Side-chain substitutions in a minibinder against a PilZ protein

The surface covered by the binder comprises a helix near the target's C-terminus, the loop that follows it, and neighbouring strands with a short connecting turn. The target is the type IV pilus assembly protein PilZ from Oleidesulfovibrio, or possibly one domain of it, and the binder is a helical protein of 74 residues.

Target sequence: MDDRRRRLRVPARYAVHLEYGGSRNRALTLDLSLRGALCIAHPPLPVGAACRFLLTLAEGYELSVDAEVVRAESDETALRFTAMSPETYAHLRNMVELLAGDADGVEAEETVPFQ

Starting binder: EFDEDELLQFLSKLLFLYNQGPKGSKKMERVIRRMRRRFRKNPREVRDFIEELRRRSKNPRIRRFFSLLAKSLE

In silico complex, binder last:
Amino acid sequence: MDDRRRRLRVPARYAVHLEYGGSRNRALTLDLSLRGALCIAHPPLPVGAACRFLLTLAEGYELSVDAEVVRAESDETALRFTAMSPETYAHLRNMVELLAGDADGVEAEETVPFQ
Amino acid sequence: EFDEDELLQFLSKLLFLYNQGPKGSKKMERVIRRMRRRFRKNPREVRDFIEELRRRSKNPRIRRFFSLLAKSLE
Repeated sequence: MDDRRRRLRVPARYAVHLEYGGSRNRALTLDLSLRGALCIAHPPLPVGAACRFLLTLAEGYELSVDAEVVRAESDETALRFTAMSPETYAHLRNMVELLAGDADGVEAEETVPFQ
Repeated sequence: EFDEDELLQFLSKLLFLYNQGPKGSKKMERVIRRMRRRFRKNPREVRDFIEELRRRSKNPRIRRFFSLLAKSLE
């Protein structure tokens, strides 16, 4: 049978920061895509809040993505990414490809070319 | 115990450093050394996981990264 014990595919968990109202708060991703992230955040951010999603990839380099809270229930905060630099997008895309094991579905997302 | 999520975190860092070219190479060596130490009881599982990711990737640059990484772990 083709069930090589691999149960549900689980996105990698990253310790990140959410910047809102002048404060940086720790959060943990539960999943990540090119369109957004689901995070555990304390306190959860209010729906509609504009925030900045920050992830340190390596010493001296931090991914920075503008985001908006689209759902907040319990300690879960769902973010929609609203803007990022082309360099940040390239790094995020590489990371998502690696995390998903196959990023074809992620690649099918339509993105507006940055000019 | 073999933690795939932890391994993916190492691989994310290595891919980022690989994309920085020569200026990232010393940091890559340190991260590889830490990864080998963390998974020293599971060397075959690490190699198999990297090879599976390589086979599934359709991006030539990422496939090359995994090929080079696998060779450095031999």

All structures here are computed, and every statement about binding rests on a prediction rather than a measurement. Each candidate is made from, and compared with, the working design, the best one so far. Substitutions are always in the binder.

(1) The first candidate carries E4→D/L11→T, both in helix 1. The starting binder cannot be placed reliably on the target, so neither original residue has known contacts. The pair is predicted to be deleterious and is dropped. Its placement is also uncertain, leaving no structural explanation.

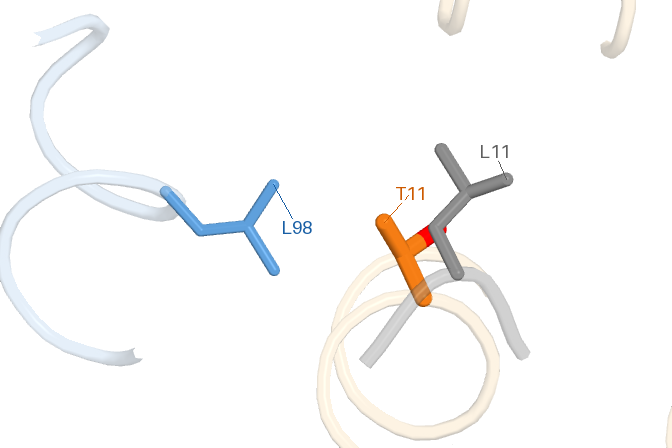
L11→T beside target L98, with the old side chain in gray, the new one in orange and target residues in blue. Dashes in these pictures mark polar contacts in a single prediction; only those that persist from model to model count as bonds in the text.

(2) F16→L/K27→N alters helices 1 and 2, again at residues without established partners. This candidate is expected to be a weaker binder, and the starting sequence stays. With no trustworthy binding mode, the loss cannot be traced to either substitution.

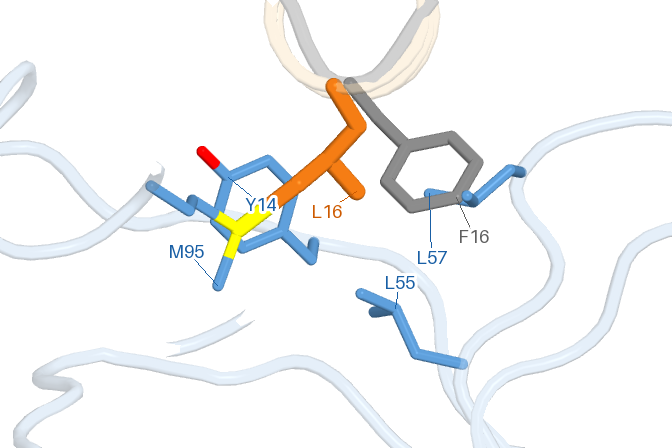
F16→L with target Y14, L55, L57 and M95, the old binder overlaid on the new pose.

(3) S12→V replaces a small polar residue in helix 1, whose contacts are likewise undefined. It is predicted to boost binding and enters the working design. The binder now has a credible pose, with V12 against target Y14 and M95. Valine probably suits these aromatic and sulfur-containing side chains better than a hydroxyl group, which is costly to remove from water.

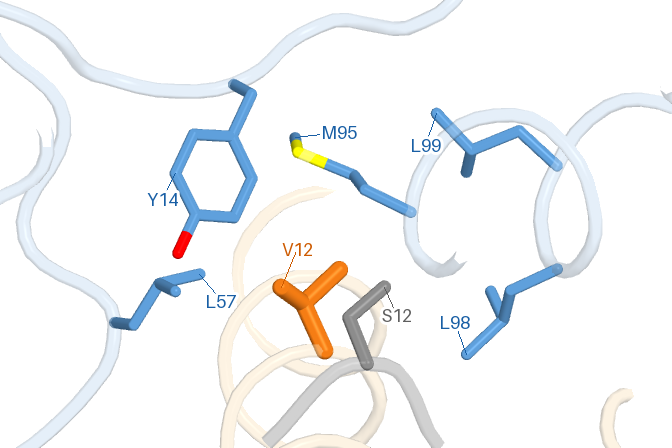
S12→V among target Y14, L57, M95, L98 and L99.

(4) L15→V shortens a helix 1 side chain that rests on target N94 and L98. The change is computed to be strongly unfavorable and is discarded. The pose becomes uncertain again, perhaps because valine lacks the reach to cover the target helix and is itself a poorer helix former.

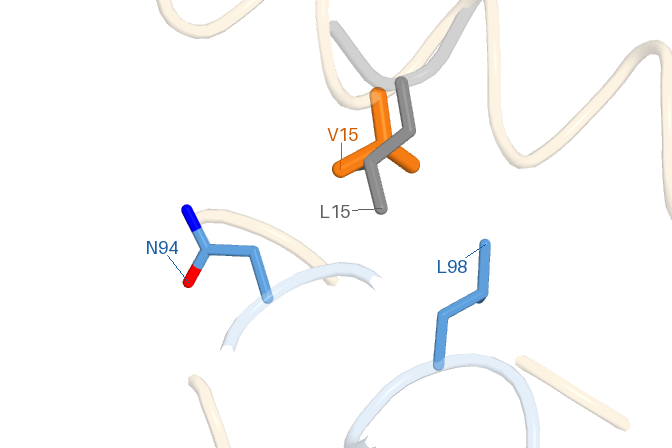
L15→V opposite target N94 and L98.

(5) D5→Q neutralizes a charge early in helix 1, where the aspartate lies against target R13. It is predicted to be neutral and is not retained. Q5 hydrogen-bonds to the backbone of target R13 and A15 and contacts Y14 and A15. The binder also shifts: its L8 and Q9 gain contacts, while V12 leaves target Y14 and F16 leaves target L57 and A58. Gains and losses appear to cancel.

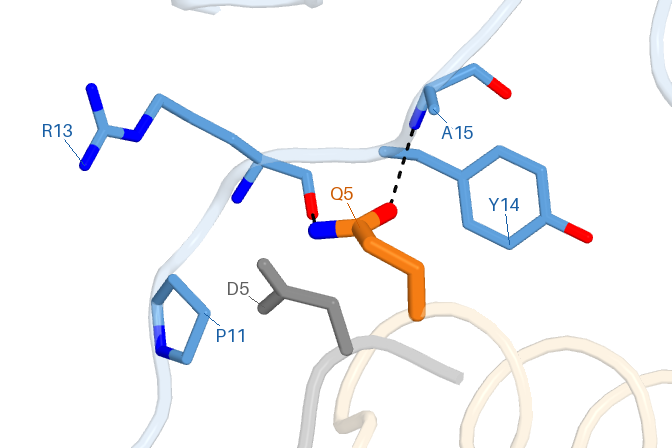
D5→Q near target P11, R13, Y14 and A15.

(6) V12→I adds one carbon to the residue touching target Y14 and M95. The candidate is predicted to bind more weakly, so valine remains. No reliable pose emerges. Since valine outperforms both serine and isoleucine, this site seems to prefer a nonpolar group of limited size.

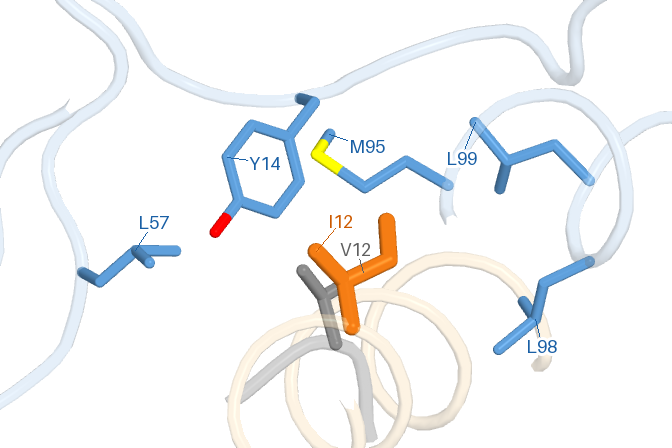
V12→I surrounded by target Y14, L57, M95, L98 and L99.

(7) L53→R puts a long, charged side chain in helix 3, where leucine only grazes target L98. The substitution is predicted to be beneficial and is kept. R53 hydrogen-bonds to the backbone of target L98 and lies against G101. Arginine plausibly fits because the end of a helix exposes carbonyl oxygens that welcome a positive donor. The pose shifts too: binder V12 reaches target L99, binder K27 bonds to the backbone of target E59, and binder K58 loses a backbone bond with target G101.

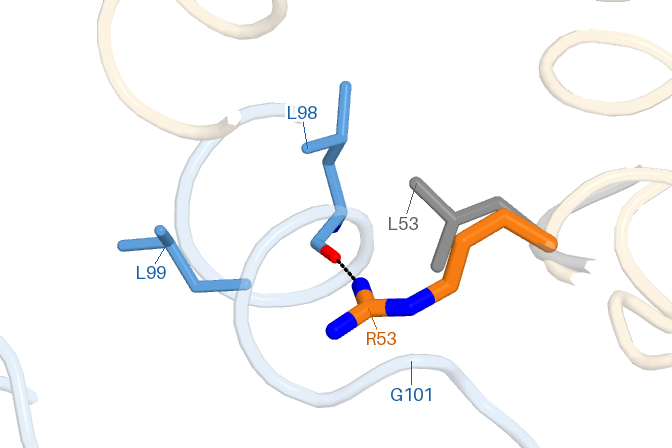
L53→R with target L98, L99 and G101, the old binder superimposed on the new pose.

(8) F16→V removes a helix 1 ring that spans target L57, A58, Y61 and H91. This is predicted to diminish binding, and phenylalanine stays. V16 reaches only L57 and Y61, and binder K13 loses touch with target L57. The smaller side chain probably leaves this broad patch underfilled.

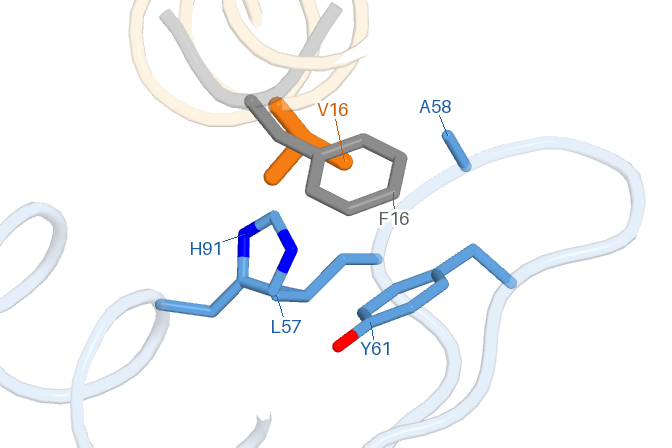
F16→V facing target L57, A58, Y61 and H91.

(9) N19→S/F66→L shrinks residues in helices 1 and 4 that brush target N94 and L98, respectively. Together they are computed to be favorable, and both are carried forward. S19 just reaches target H91, L66 remains marginal at target L98, and binder L11 loses its close contact with that leucine. The contacts do not explain the gain.

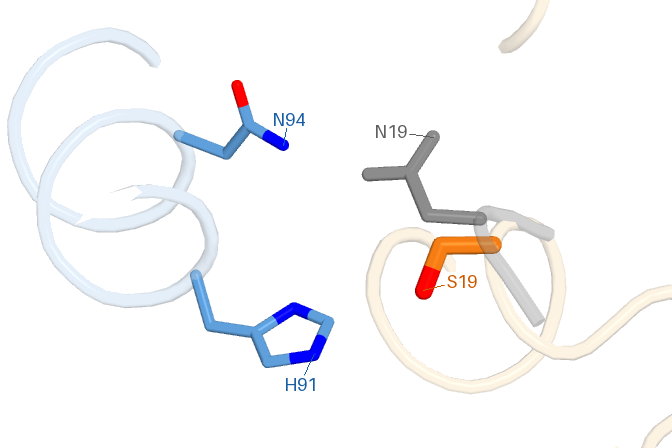
N19→S close to target H91 and N94.

(10) P43→R/S57→V changes helix 3 and the following loop, where neither original residue touches the target consistently. The candidate is expected to be a stronger binder and becomes the working design. R43 has no lasting contact either, but V57 settles against target G101. Binder R53 adds a backbone hydrogen bond to target L99, and binder L66 closes on target L98. A better fit around the end of the target helix may be responsible, though the two substitutions cannot be separated.

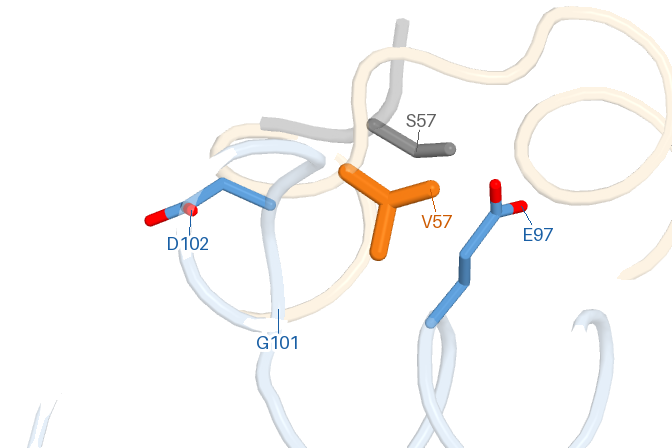
S57→V alongside target E97, G101 and D102.

(11) S19→N/R53→L restores two starting residues. S19 skims target H91, while R53 bonds to the backbone of target L98 and L99 and contacts L98 and G101. The reversal is predicted to be highly deleterious and is rejected. N19 and L53 make only glancing contact with target N94 and L98, although binder V12 regains target Y14. Losing the arginine's bonds is the likely main cause, consistent with candidate 7, but position 19 may contribute.

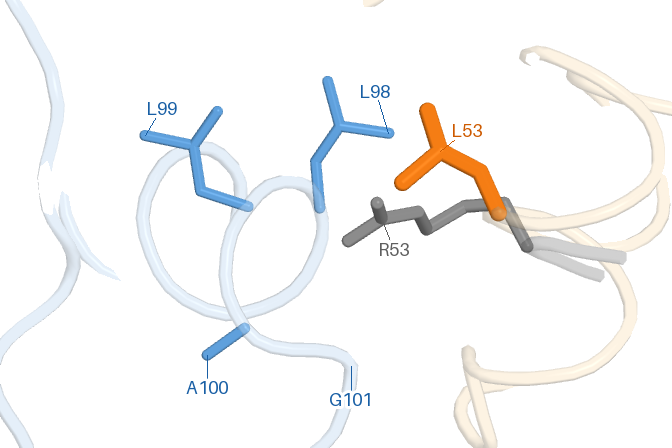
R53→L near target L98, L99, A100 and G101.

(12) K27→E/R53→K replaces the lysine bonded to the backbone of target E59 and the arginine holding the end of the target helix. The pair is predicted to diminish binding and is set aside. E27 brings a negative charge near target E59. K53 preserves the bonds to target L98 and L99 but loses the packing against L98 and G101, while binder V12 again meets target Y14. Charge repulsion, looser packing or both could account for the result.

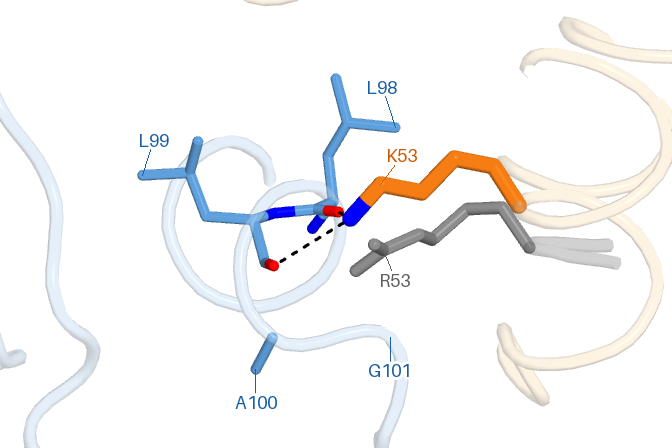
R53→K beside target L98, L99, A100 and G101.

(13) Q9→F exchanges a helix 1 glutamine that bonds to the backbone of target R13 and leans on Y14. This candidate is predicted to bind much more weakly, so Q9 is retained. F9 still contacts target Y14 but cannot form the hydrogen bond, suggesting that this strand needs a polar partner for its backbone.

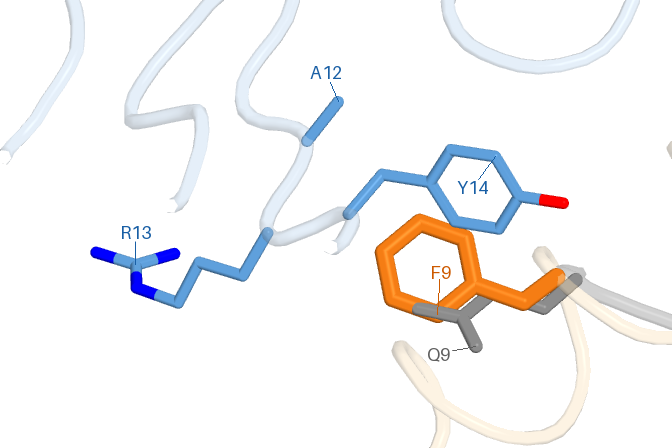
Q9→F next to target A12, R13 and Y14.

(14) E4→V/L17→Y/R61→M alters helices 1 and 4. L17 lightly touches target A58, and the other two have no persistent contact. The combination is predicted to boost binding, and all three substitutions are adopted. Y17 covers target A58 and bonds to the backbone of E59, M61 grazes target N94, and V4 has no steady partner. Binder K27 gives up its bond to target E59, and binder R56 leaves target G101. Tyrosine, offering both a ring and a hydroxyl, is a plausible source of the gain but is not tested alone.

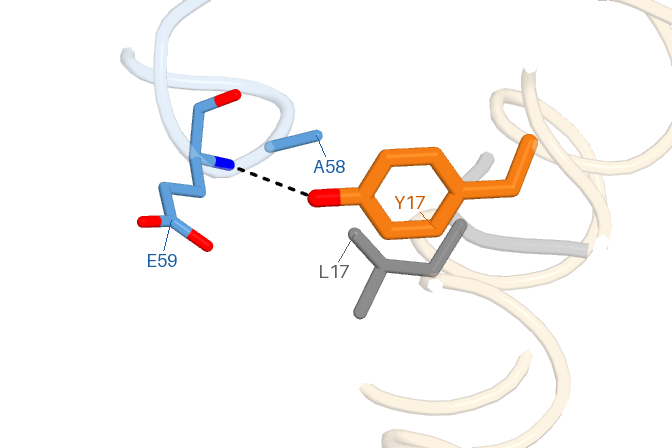
L17→Y at target A58 and E59.

(15) L11→I/F16→E changes two helix 1 residues, the leucine at the fringe of target L98 and the ring across target L57, A58, Y61 and H91. The result is computed to be very unfavorable, and neither is kept. Yet I11 sits closer against target L98, and E16 contacts target L57, A58 and Y61 and hydrogen-bonds to H91. Contacts also rearrange around target E97 and G101, and binder L15 leaves target N94. Placing a carboxylate on a largely nonpolar patch probably costs more than the new bond returns, although I11 may share the blame.

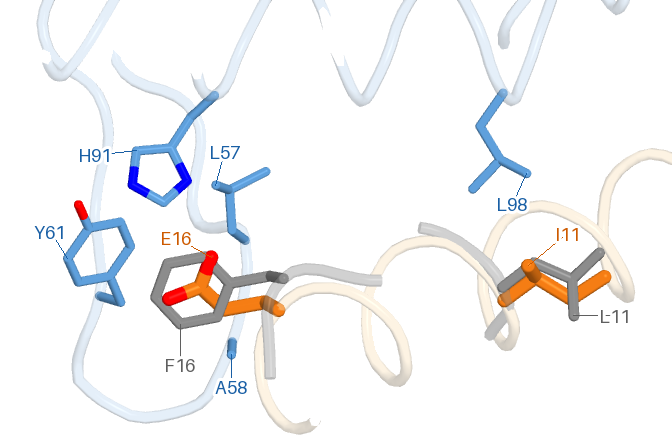
F16→E/L11→I with target L57, A58, Y61, H91 and L98.

(16) K13→Y/S19→H/P60→Y introduces aromatic side chains into helices 1 and 4. K13 rests on target A58, S19 skims target H91, and P60 has no regular partner. The candidate is expected to be a far weaker binder and is not adopted. Y13 contacts target L57 and A58, H19 brushes target H91 and N94, Y60 makes no steady contact, and binder V12 recovers target Y14. These contacts offer no clear reason for the loss.

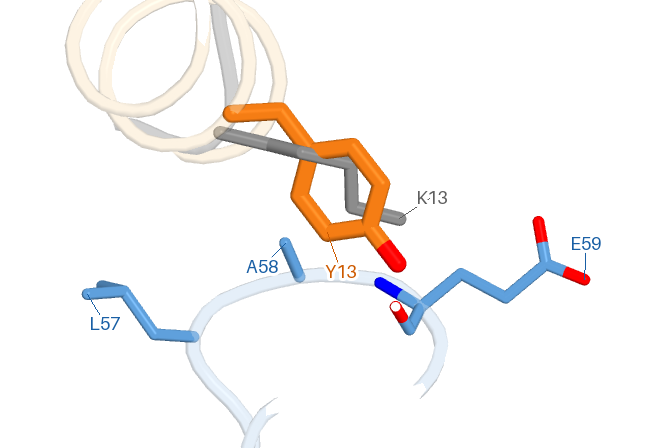
K13→Y near target L57, A58 and E59.

The best design is candidate 14, which carries E4→V/S12→V/L17→Y/N19→S/P43→R/L53→R/S57→V/R61→M/F66→L. Its interface is modelled with confidence, and it is predicted to bind far more tightly than the starting design.

Final binder: EFDVDELLQFLVKLLFYYSQGPKGSKKMERVIRRMRRRFRKNRREVRDFIEERRRRVKNPMIRRFLSLLAKSLE

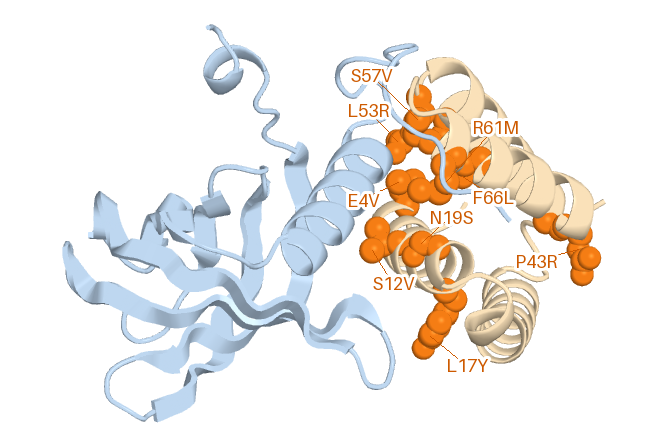
The whole final complex, with the target in pale blue, the binder in pale orange and side chains that differ from the start as orange spheres.

For this target, the predictions favor a nonpolar face on binder helix 1. It needs a compact valine at position 12 against target M95, L98 and L99, a leucine at 15 over target N94 and L98, and a phenylalanine at 16 across target L57, A58, Y61 and H91. Binder L8, K13, I62 and L66 extend the packing.

Around that core, the predictions favor side chains that hydrogen-bond to the target backbone: glutamine at 9 for target R13, arginine at 53 for target L98 and L99, and, less certainly, tyrosine at 17 for target E59. Binder N59 adds a bond to target E97. The changes to avoid are serine or isoleucine at 12, shorter side chains at 15 or 16, and nonpolar replacements at 9 or 53. Acidic residues at 16 or 27 are also suspect, although each appears only alongside another substitution.